# Fitting a nanobody to a helix of AdrA

A helix that displays an aromatic ring among charged side chains poses a double problem: a binder must shield the ring from water while leaving the charges with partners or solvent. The target here was such a site on AdrA, a probable diguanylate cyclase from Shewanella algae. All structures and binding outcomes below were computed, and none was measured.

Target sequence: MLIPDTLKDPRFADNPLVTGAPHIRFYAGYPLTMRNGCRVGTFCIIDVRPRELSQEDKLCLEDLGRMVENELQHMEEVCQDELTGVANRRGFELLGEMALSSCCRESFYGALLYLDLNEFKPINDTYGHSEGDAVLQAFAAMLVSCFRESDVVARLGGDEFAVLLTHLRPLDVRAIKLRFRKALAELNFRLAKPYQIRASLGEALYDPAQPRSLAELMAQADGLMYRRKPGRD

Starting nanobody: QVQLQESGGGLVQAGGSLRLSCAASGTGLIIDIMGWYRQAPGKEREFVATITDDGRTYYADSVKGRFTISRDNAKNTVYLQMNSLKPEDTAVYYCAVWTESNPDSNYWGQGTQVTVSS

Folding the sequences together gives this model.
């Protein structure tokens, strides 16, 4: 988008940044999109005087905008787990903190689920690592289908997973845990393996009136999950 | 506690049909998921079909188009209509159910024999 003079453009002539400080008169912007088509911002230049860009300047703006966009898309790639395609730990921390900040501003509850597959090593030992990888992929896909697109699903490493549910009003932790347990049961029915995929679950609740960091929620949920694991006291 | 009673098994010629039933009983029983498995001699137990309380169904590829699962929620009974039977469908068929009151395991029936002769 190129606006040589904001006062002559009906989309901007009454904009507060044009009619008031800083009195923007020139705008040129390149919208930044992620691979999923979501717009995350704009790479732009502004001036308090009207300007015209040469064709060379327009091409330079587009090249720089494309370079910034490519860098953001590469960051998205490093935030995903290669095996499962859900967020990895880095991606979970980034997306999770953003989502919690939004819940704080809008006064929504949230819930973090920390999950660990029970007896996952024996599956690998008995059926091989290809089977174990298939288990991780199936479990991750089940989590994605079980929760909303706005919820953040991640594999934190090995056989550990996390889900951050956001924008909850009201908060019903019992219903959330039951939804997970039912989805896992449906998965086990359909996979029909000689073993059952089982998981230990710990939860942590986010209250926008007493905001806590993602790290604090993860520590609480991880601790609760650990105490609930079979054979651990 | 859930008790499962399968019925409807037997001997049938290839190309024939059978209808299996499994009635579930127990105190305060709400069954979320019902399904059928089978195990041929010398083979691993394999999935056949499942149905949820809201009517969603899923079938193994080997039986899709030939078998139909259904349930009667009032009777806590699941059915498997098996058409166009083949000798490779010969197995012990097991009913399985899942309840939210026992979320970590399934309840299993004792099985009913289905034999398809060529």
């Amino acid at each position: 988008m190129l606006i040589p003079d904001t006062l002559k453009d009906p989309r901007f002539a009454d904009n507060p940044l044009v009619t008031g400080a800083p009195h923007i008169r020139f705008y040129a912007g390149y919208p930044l999109t992620m691979r999923n088509g979501c717009r995350v911002g704009t790479f732009c230049i502004i001036d308090v005087r009207p300007r015209e860009l040469s064709q060379e300047d327009k091409l330079c703006l587009e090249d720089l905008g494309r370079m910034v966009e490519n860098e953001l898309q590469h960051m998205e790639e490093v935030c995903q787990d290669e095996l499962t395609g859900v967020a990895n730990r880095r991606g979970f921390e980034l997306l999770g903190e953003m989502a919690l900040s939004s819940c704080c501003r809008e006064s929504f509850y949230g819930a973090l689920l920390y999950l660990d597959l029970n007896e996952f090593k024996p599956i690998n030992d008995t059926y091989g690592h290809s089977e174990g990888d298939a288990v991780l992929q199936a479990f991750a896909a089940m989590l994605v289908s079980c929760f909303r697109e706005s919820d953040v699903v991640a594999r934190l490493g090995g056989d550990e997973f996390a889900v951050l549910l956001t924008h909850l009003r009201p908060l019903d932790v019992r219903a959330i845990k039951l939804r997970f347990r039912k989805a896992l049961a449906e998965l086990n029915f359909r996979l029909a393996k000689p073993y059952q995929i089982r998981a230990s679950l710990g939860e942590a609740l986010y209250d926008p009136a007493q905001p806590r960091s993602l790290a604090e929620l993860m520590a609480q949920a991880d601790g609760l999950m650990y105490r609930r694991k079979p054979g651990r006291d | 506690q859930v008790q499962l009673q399968e019925s409807g098994g037997g001997l049938v010629q290839a190309g024939g049909s059978l209808r299996l039933s499994c009635a579930a009983s127990g105190t305060g029983l709400i069954i979320d998921i019902m399904g059928w498995y089978r195990q041929a001699p010398g083979k691993e137990r394999e999935f056949v079909a499942t149905i949820t309380d809201d009517g969603r169904t899923y079938y193994a590829d080997s039986v899709k188009g030939r078998f139909t699962i259904s349930r009667d929620n009032a009777k806590n009974t699941v059915y498997l209509q098996m058409n166009s039977l083949k000798p490779e469908d010969t197995a012990v068929y097991y009913c399985a159910v899942w309840t939210e009151s026992n979320p970590d395991s399934n309840y299993w029936g004792q099985g009913t024999q289905v034999t398809v002769s060529s």

Numbering runs sequentially along each chain, without an antibody scheme. The target's helix presented Lys182, Ala185, Glu186, Phe189 and Arg190, followed by a loop bearing Ala192, Gln196 and Arg198. Each step modified the parent sequence, meaning the best design up to then.

## The binder's loops against the helix

The first step, Ile33Phe in CDR1, raised predicted affinity. Isoleucine had rested against the target's Ala185, Glu186 and Phe189, and phenylalanine kept these while reaching Lys182, probably because a broad ring covers more of the helix. Elsewhere, the binder's Asp104 gained a salt bridge to Arg198 and its Trp108 met Ala192, while its Phe47 lost Phe189 and its Trp98 lost Arg181 and Lys182. Phe33 entered the parent sequence.

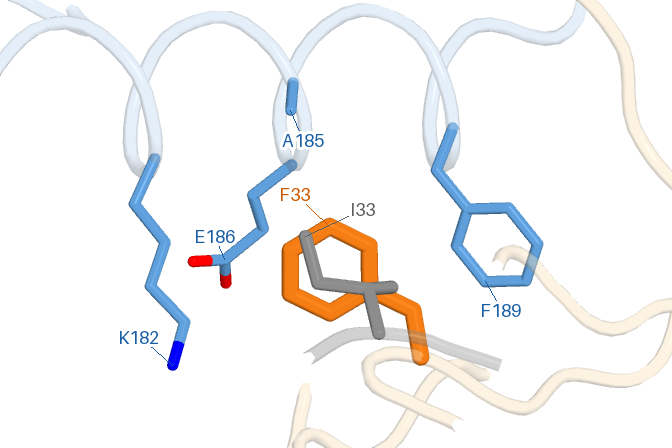
Ile33Phe beside Lys182, Ala185, Glu186 and Phe189, with the old side chain gray, the new one orange and target residues blue. Only one of the repeated predictions is pictured each time, with dashes for its possible hydrogen bonds; the description keeps to bonds found in a majority of the models.

Met34Val in CDR1 with Arg56Tyr in CDR2 gave a far poorer predicted binder, which could not be placed reliably. Met34 had only grazed the target's Phe189, whereas Arg56 had formed a salt bridge with Glu186. Losing that charge pair was a plausible cause, although the replacements were not tested separately.

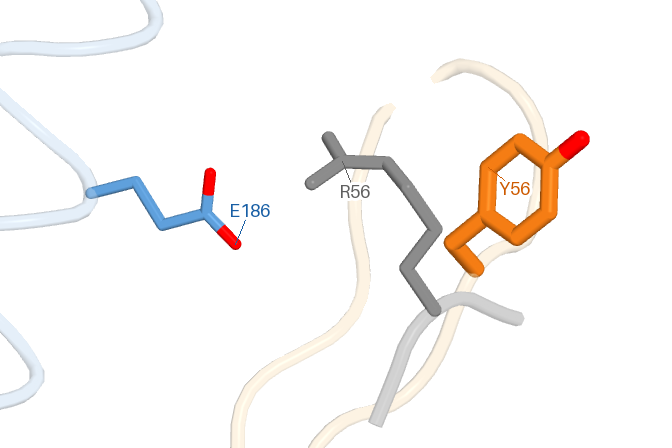
Arg56Tyr beside the target's Glu186.

With Trp98Arg in CDR3, predicted affinity fell sharply, and no trustworthy complex emerged. Tryptophan had covered the target's Ala185 and Phe189, a nonpolar patch that probably suited a large ring better than a flexible, charged chain.

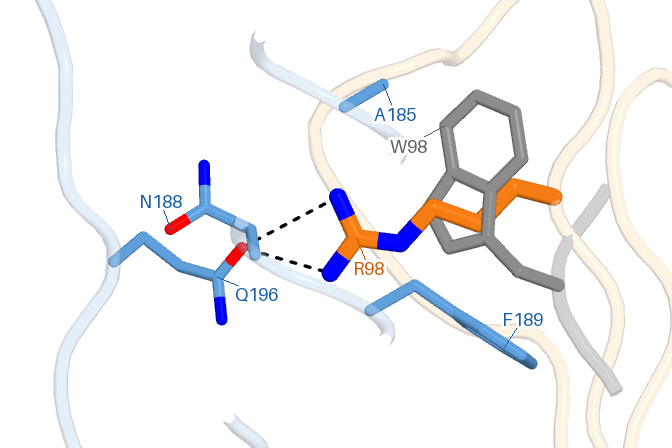
Trp98Arg with the target's Ala185, Asn188, Phe189 and Gln196.

Phe33Tyr together with Thr52Val in CDR2 ranked far lower and left the binding geometry uncertain. The pair added a hydroxyl to the ring lying along the helix and removed one at the fringe of the target's Glu186. Either change could have been responsible.

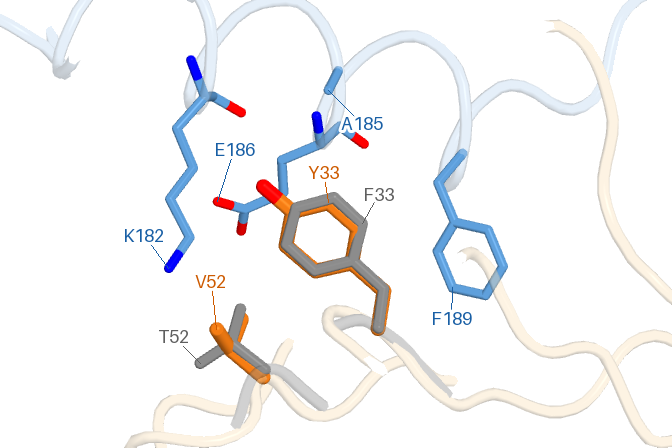
Phe33Tyr and Thr52Val laid onto the earlier design's pose, near Lys182, Ala185, Glu186 and Phe189.

The combination of Phe33Leu and Met34Trp was predicted to bind much more weakly, with no dependable placement. It removed the ring spanning the target's Lys182 to Phe189 and added bulk next door, where methionine had made little contact. This step could not separate the two effects.

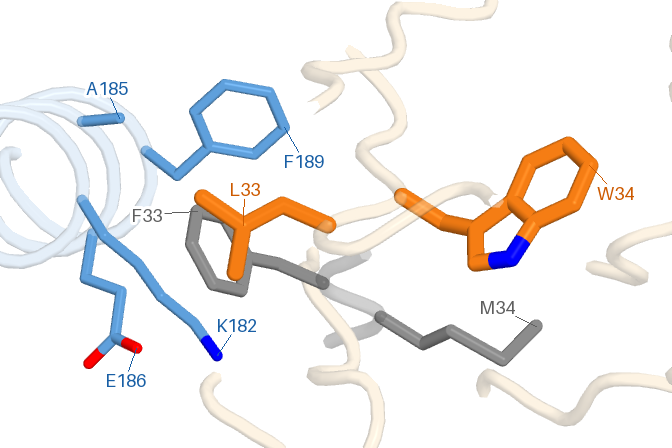
Phe33Leu and Met34Trp near the target's Lys182, Ala185, Glu186 and Phe189.

## The rim and its charged residues

Tyr58Asn in CDR2 with Pro103Arg in CDR3 produced a better predicted binder. Asparagine lay against the target's Arg190, as tyrosine had, and arginine only brushed Gln196, as proline had. These contacts did not explain the gain, and neither replacement could be credited alone. Both joined Phe33 in the parent sequence.

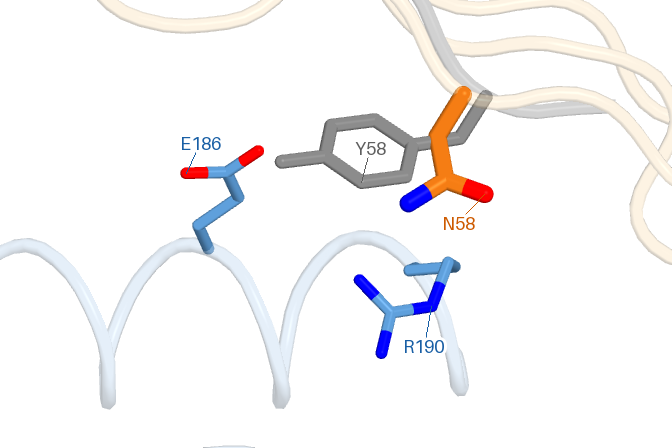
Tyr58Asn beside the target's Glu186 and Arg190.

Asp32Glu in CDR1 left predicted affinity about unchanged. Aspartate had formed a salt bridge with the target's Lys182, while the longer glutamate found no steady partner. That bridge therefore seemed dispensable, perhaps because the binder's Asp53 also paired with Lys182 in the parent sequence. The replacement was not kept.

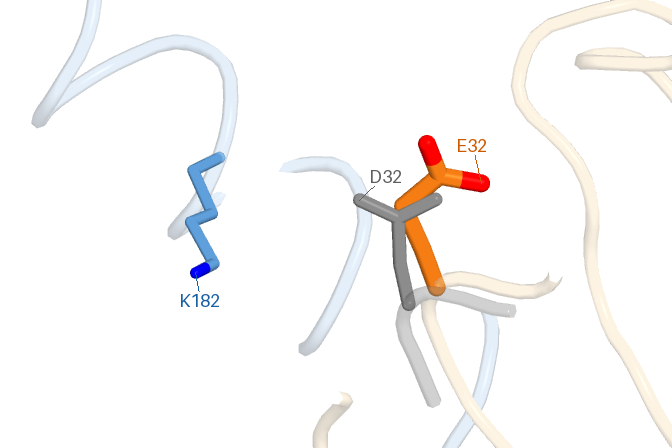
Asp32Glu beside the target's Lys182.

When Asp32Glu was combined with Gly35Arg, also in CDR1, the design ranked far lower. Gly35 had sat just within reach of the target's Phe189. Arginine hydrogen-bonded to the backbone of Asn188 and Phe189, but the binder adopted a different pose, in which Glu32 lacked the Lys182 bridge and merely skimmed Ala185. Since Asp32Glu alone had been neutral, the arginine's bulk was the likelier cause.

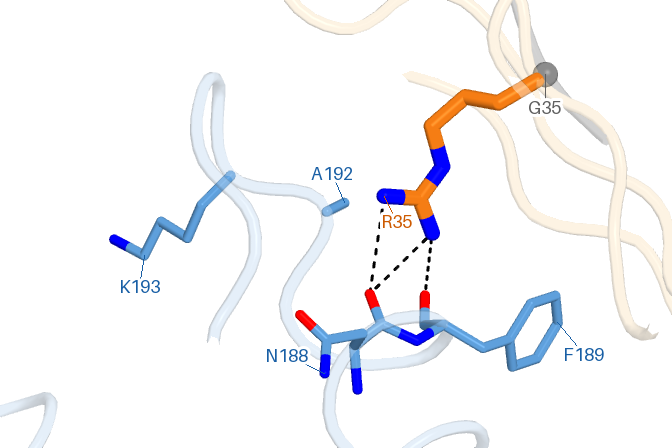
Gly35Arg near Asn188, Phe189, Ala192 and Lys193, with the old binder laid onto the new pose.

Predicted affinity fell steeply with Thr52Lys and Asp53Gln in CDR2, and the complex could not be modelled with confidence. Thr52 had been marginal to the target's Glu186, while Asp53 had paired with Lys182. Removing an acid and adding a base near that lysine may have been unfavorable, but their separate contributions were unknown.

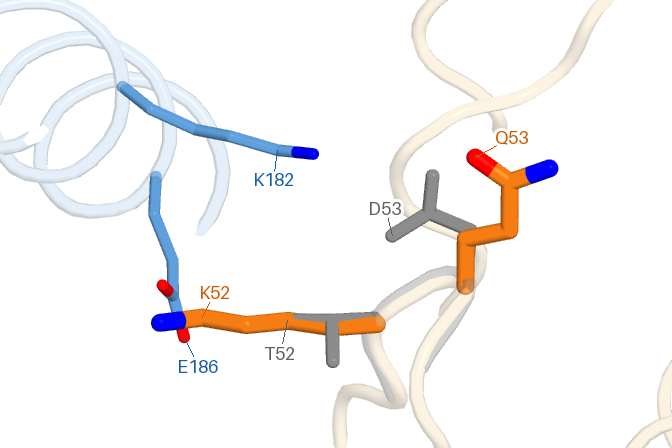
Thr52Lys and Asp53Gln laid onto the earlier design's pose, near Lys182 and Glu186.

## The nonpolar patch and its borders

Phe33Met made a much poorer predicted binder, without a reliable orientation. Methionine is hydrophobic, but its flexible chain probably could not reproduce the flat surface that phenylalanine offered the target's Lys182, Ala185, Glu186 and Phe189.

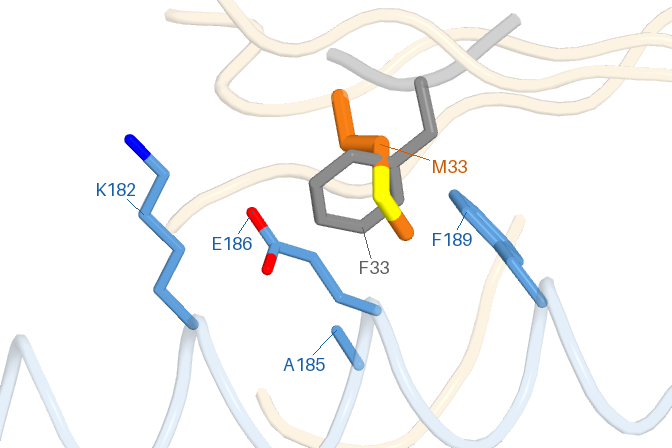
Phe33Met with the target's Lys182, Ala185, Glu186 and Phe189.

Trp98Ile with Asn106Tyr, both in CDR3, ranked far lower and yielded no convincing complex. Both original residues had contacted the target's Phe189, with tryptophan also covering Ala185. Shrinking one and enlarging the other may have spoiled the fit around the target's ring.

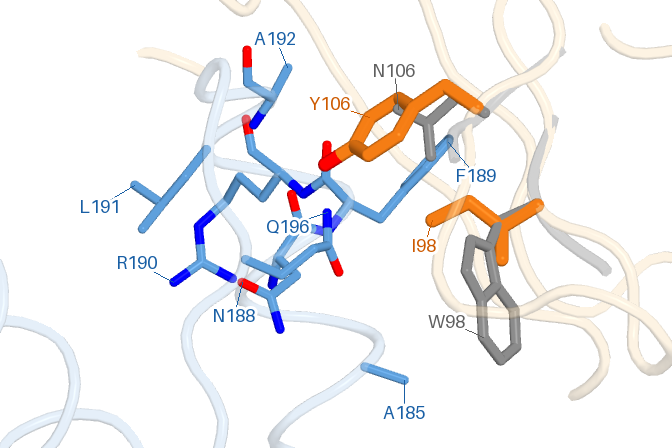
Trp98Ile and Asn106Tyr laid onto the earlier design's pose, near Ala185, Phe189, Ala192 and Gln196.

Phe33Leu on its own was predicted to bind far more weakly. Leucine retained the target's Ala185, Glu186 and Phe189 but lost Lys182. The binder's Trp108 also lost Ala192, although its Tyr37 gained Phe189 and its Trp98 regained Arg181 and Lys182. Taken with isoleucine and methionine, this suggested that position 33 needed a ring's shape as well as hydrophobicity.

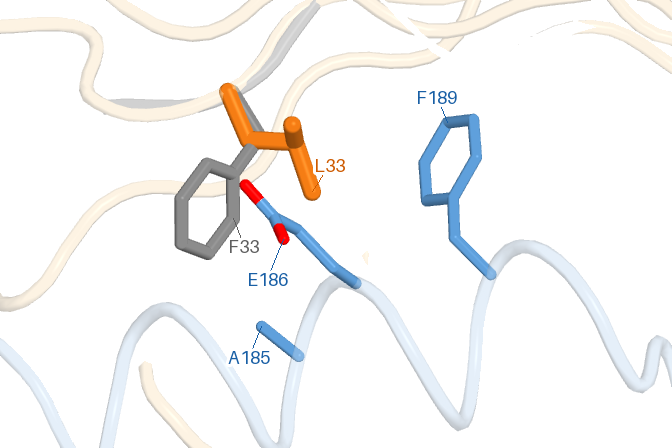
Phe33Leu near Ala185, Glu186 and Phe189, with the old binder laid onto the new pose.

After Asp104Asn in CDR3, the design ranked about level with the parent sequence. A salt bridge to the target's Arg198 became a hydrogen bond, so a neutral polar partner apparently sufficed there. Asp104 was retained.

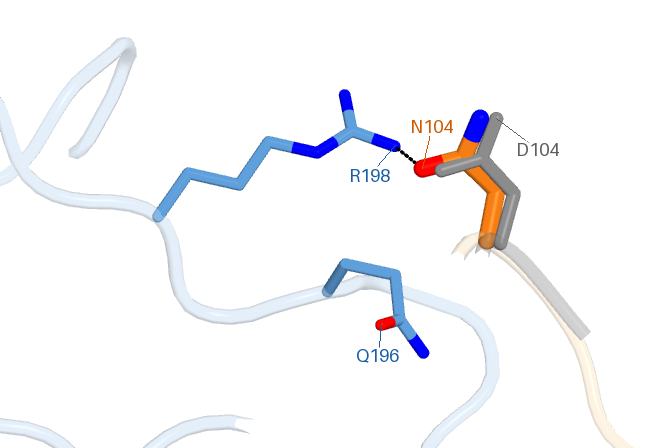
Asp104Asn beside the target's Gln196 and Arg198.

Asn106Ile caused a large fall in predicted affinity, leaving the binder's position unresolved. Asparagine had lain against the target's Phe189, yet a more hydrophobic neighbor did not help. Its compact shape or its hydrogen bonding may have supported CDR3, which would also fit the earlier result involving tyrosine.

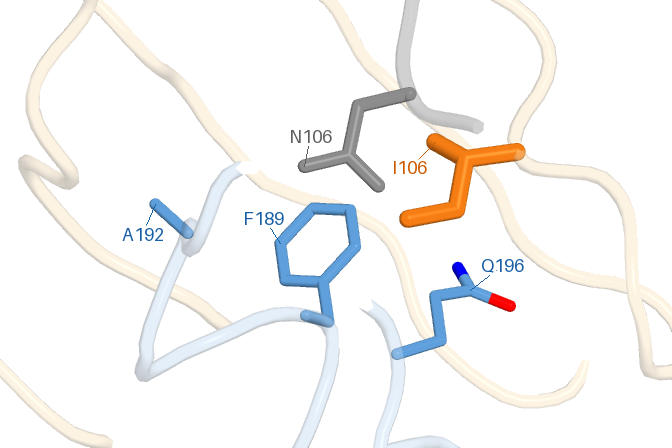
Asn106Ile with the target's Phe189, Ala192 and Gln196.

The Thr52Arg variant was a far poorer predicted binder, and no credible arrangement was found. Threonine had scarcely reached the target's Glu186. Although arginine could in principle pair with that acid, the binder's Arg56 already did so, and a long cation may have crowded the site.

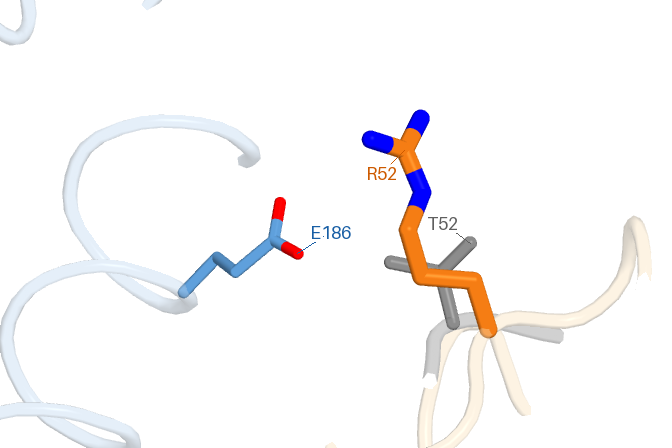
Thr52Arg beside the target's Glu186.

Gly35Leu lowered predicted affinity. The binder took a different pose, exchanging glycine's faint contact with the target's Phe189 for an equally faint one between leucine and Gln196. As with arginine, a large side chain here seemed incompatible with the original seating.

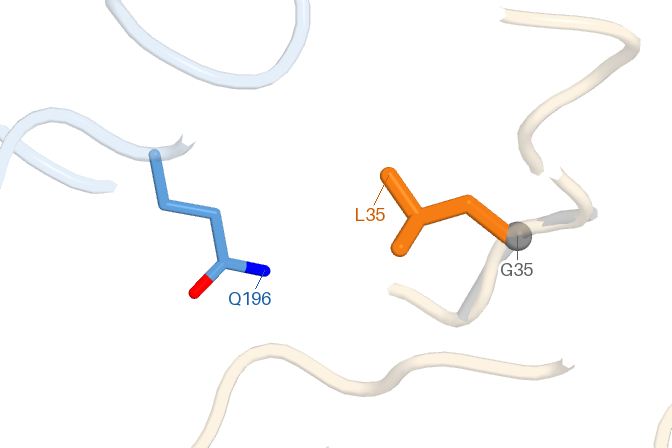
Gly35Leu near Gln196, with the old binder laid onto the new pose.

## What the site asks of a binder

The best design carried Ile33Phe, Tyr58Asn and Pro103Arg. It ranked far higher than the starting nanobody, though its predicted interface was only moderately confident.

Final sequence: QVQLQESGGGLVQAGGSLRLSCAASGTGLIIDFMGWYRQAPGKEREFVATITDDGRTNYADSVKGRFTISRDNAKNTVYLQMNSLKPEDTAVYYCAVWTESNRDSNYWGQGTQVTVSS

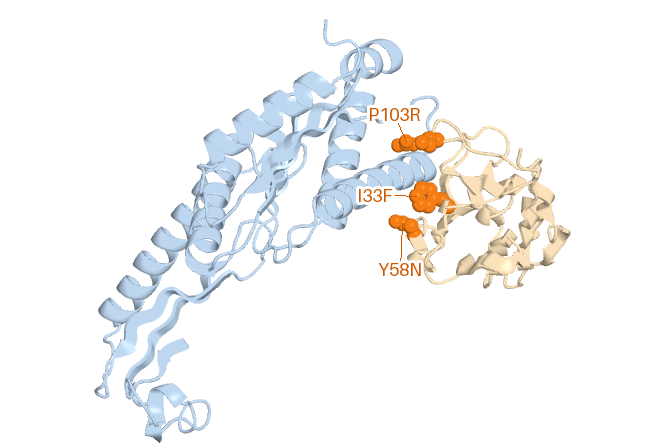
The final complex, with the target pale blue, the binder pale orange and side chains that differ from the start as orange spheres.

The predictions favored a close enclosure of the target's Phe189 and Ala185, with phenylalanine at binder position 33, tryptophan at 98, asparagine at 106 and glycine leaving room at 35. The binder's Tyr37, Phe47, Thr50, Ala96 and Trp108 completed this surface but were never varied.

Around that center, they favored a polar rim. Asp53 facing the target's Lys182 and Arg56 facing Glu186 appeared worth keeping, although each was replaced only alongside another residue. Asn58 and Arg103 were favored as a pair, while position 32 tolerated glutamate and position 104 tolerated asparagine.

The predictions argued against aliphatic side chains at 33, arginine at 98, isoleucine at 106, bulk at 35 and a long cation in place of Thr52. Even positions that hardly contacted the target could be sensitive to replacement.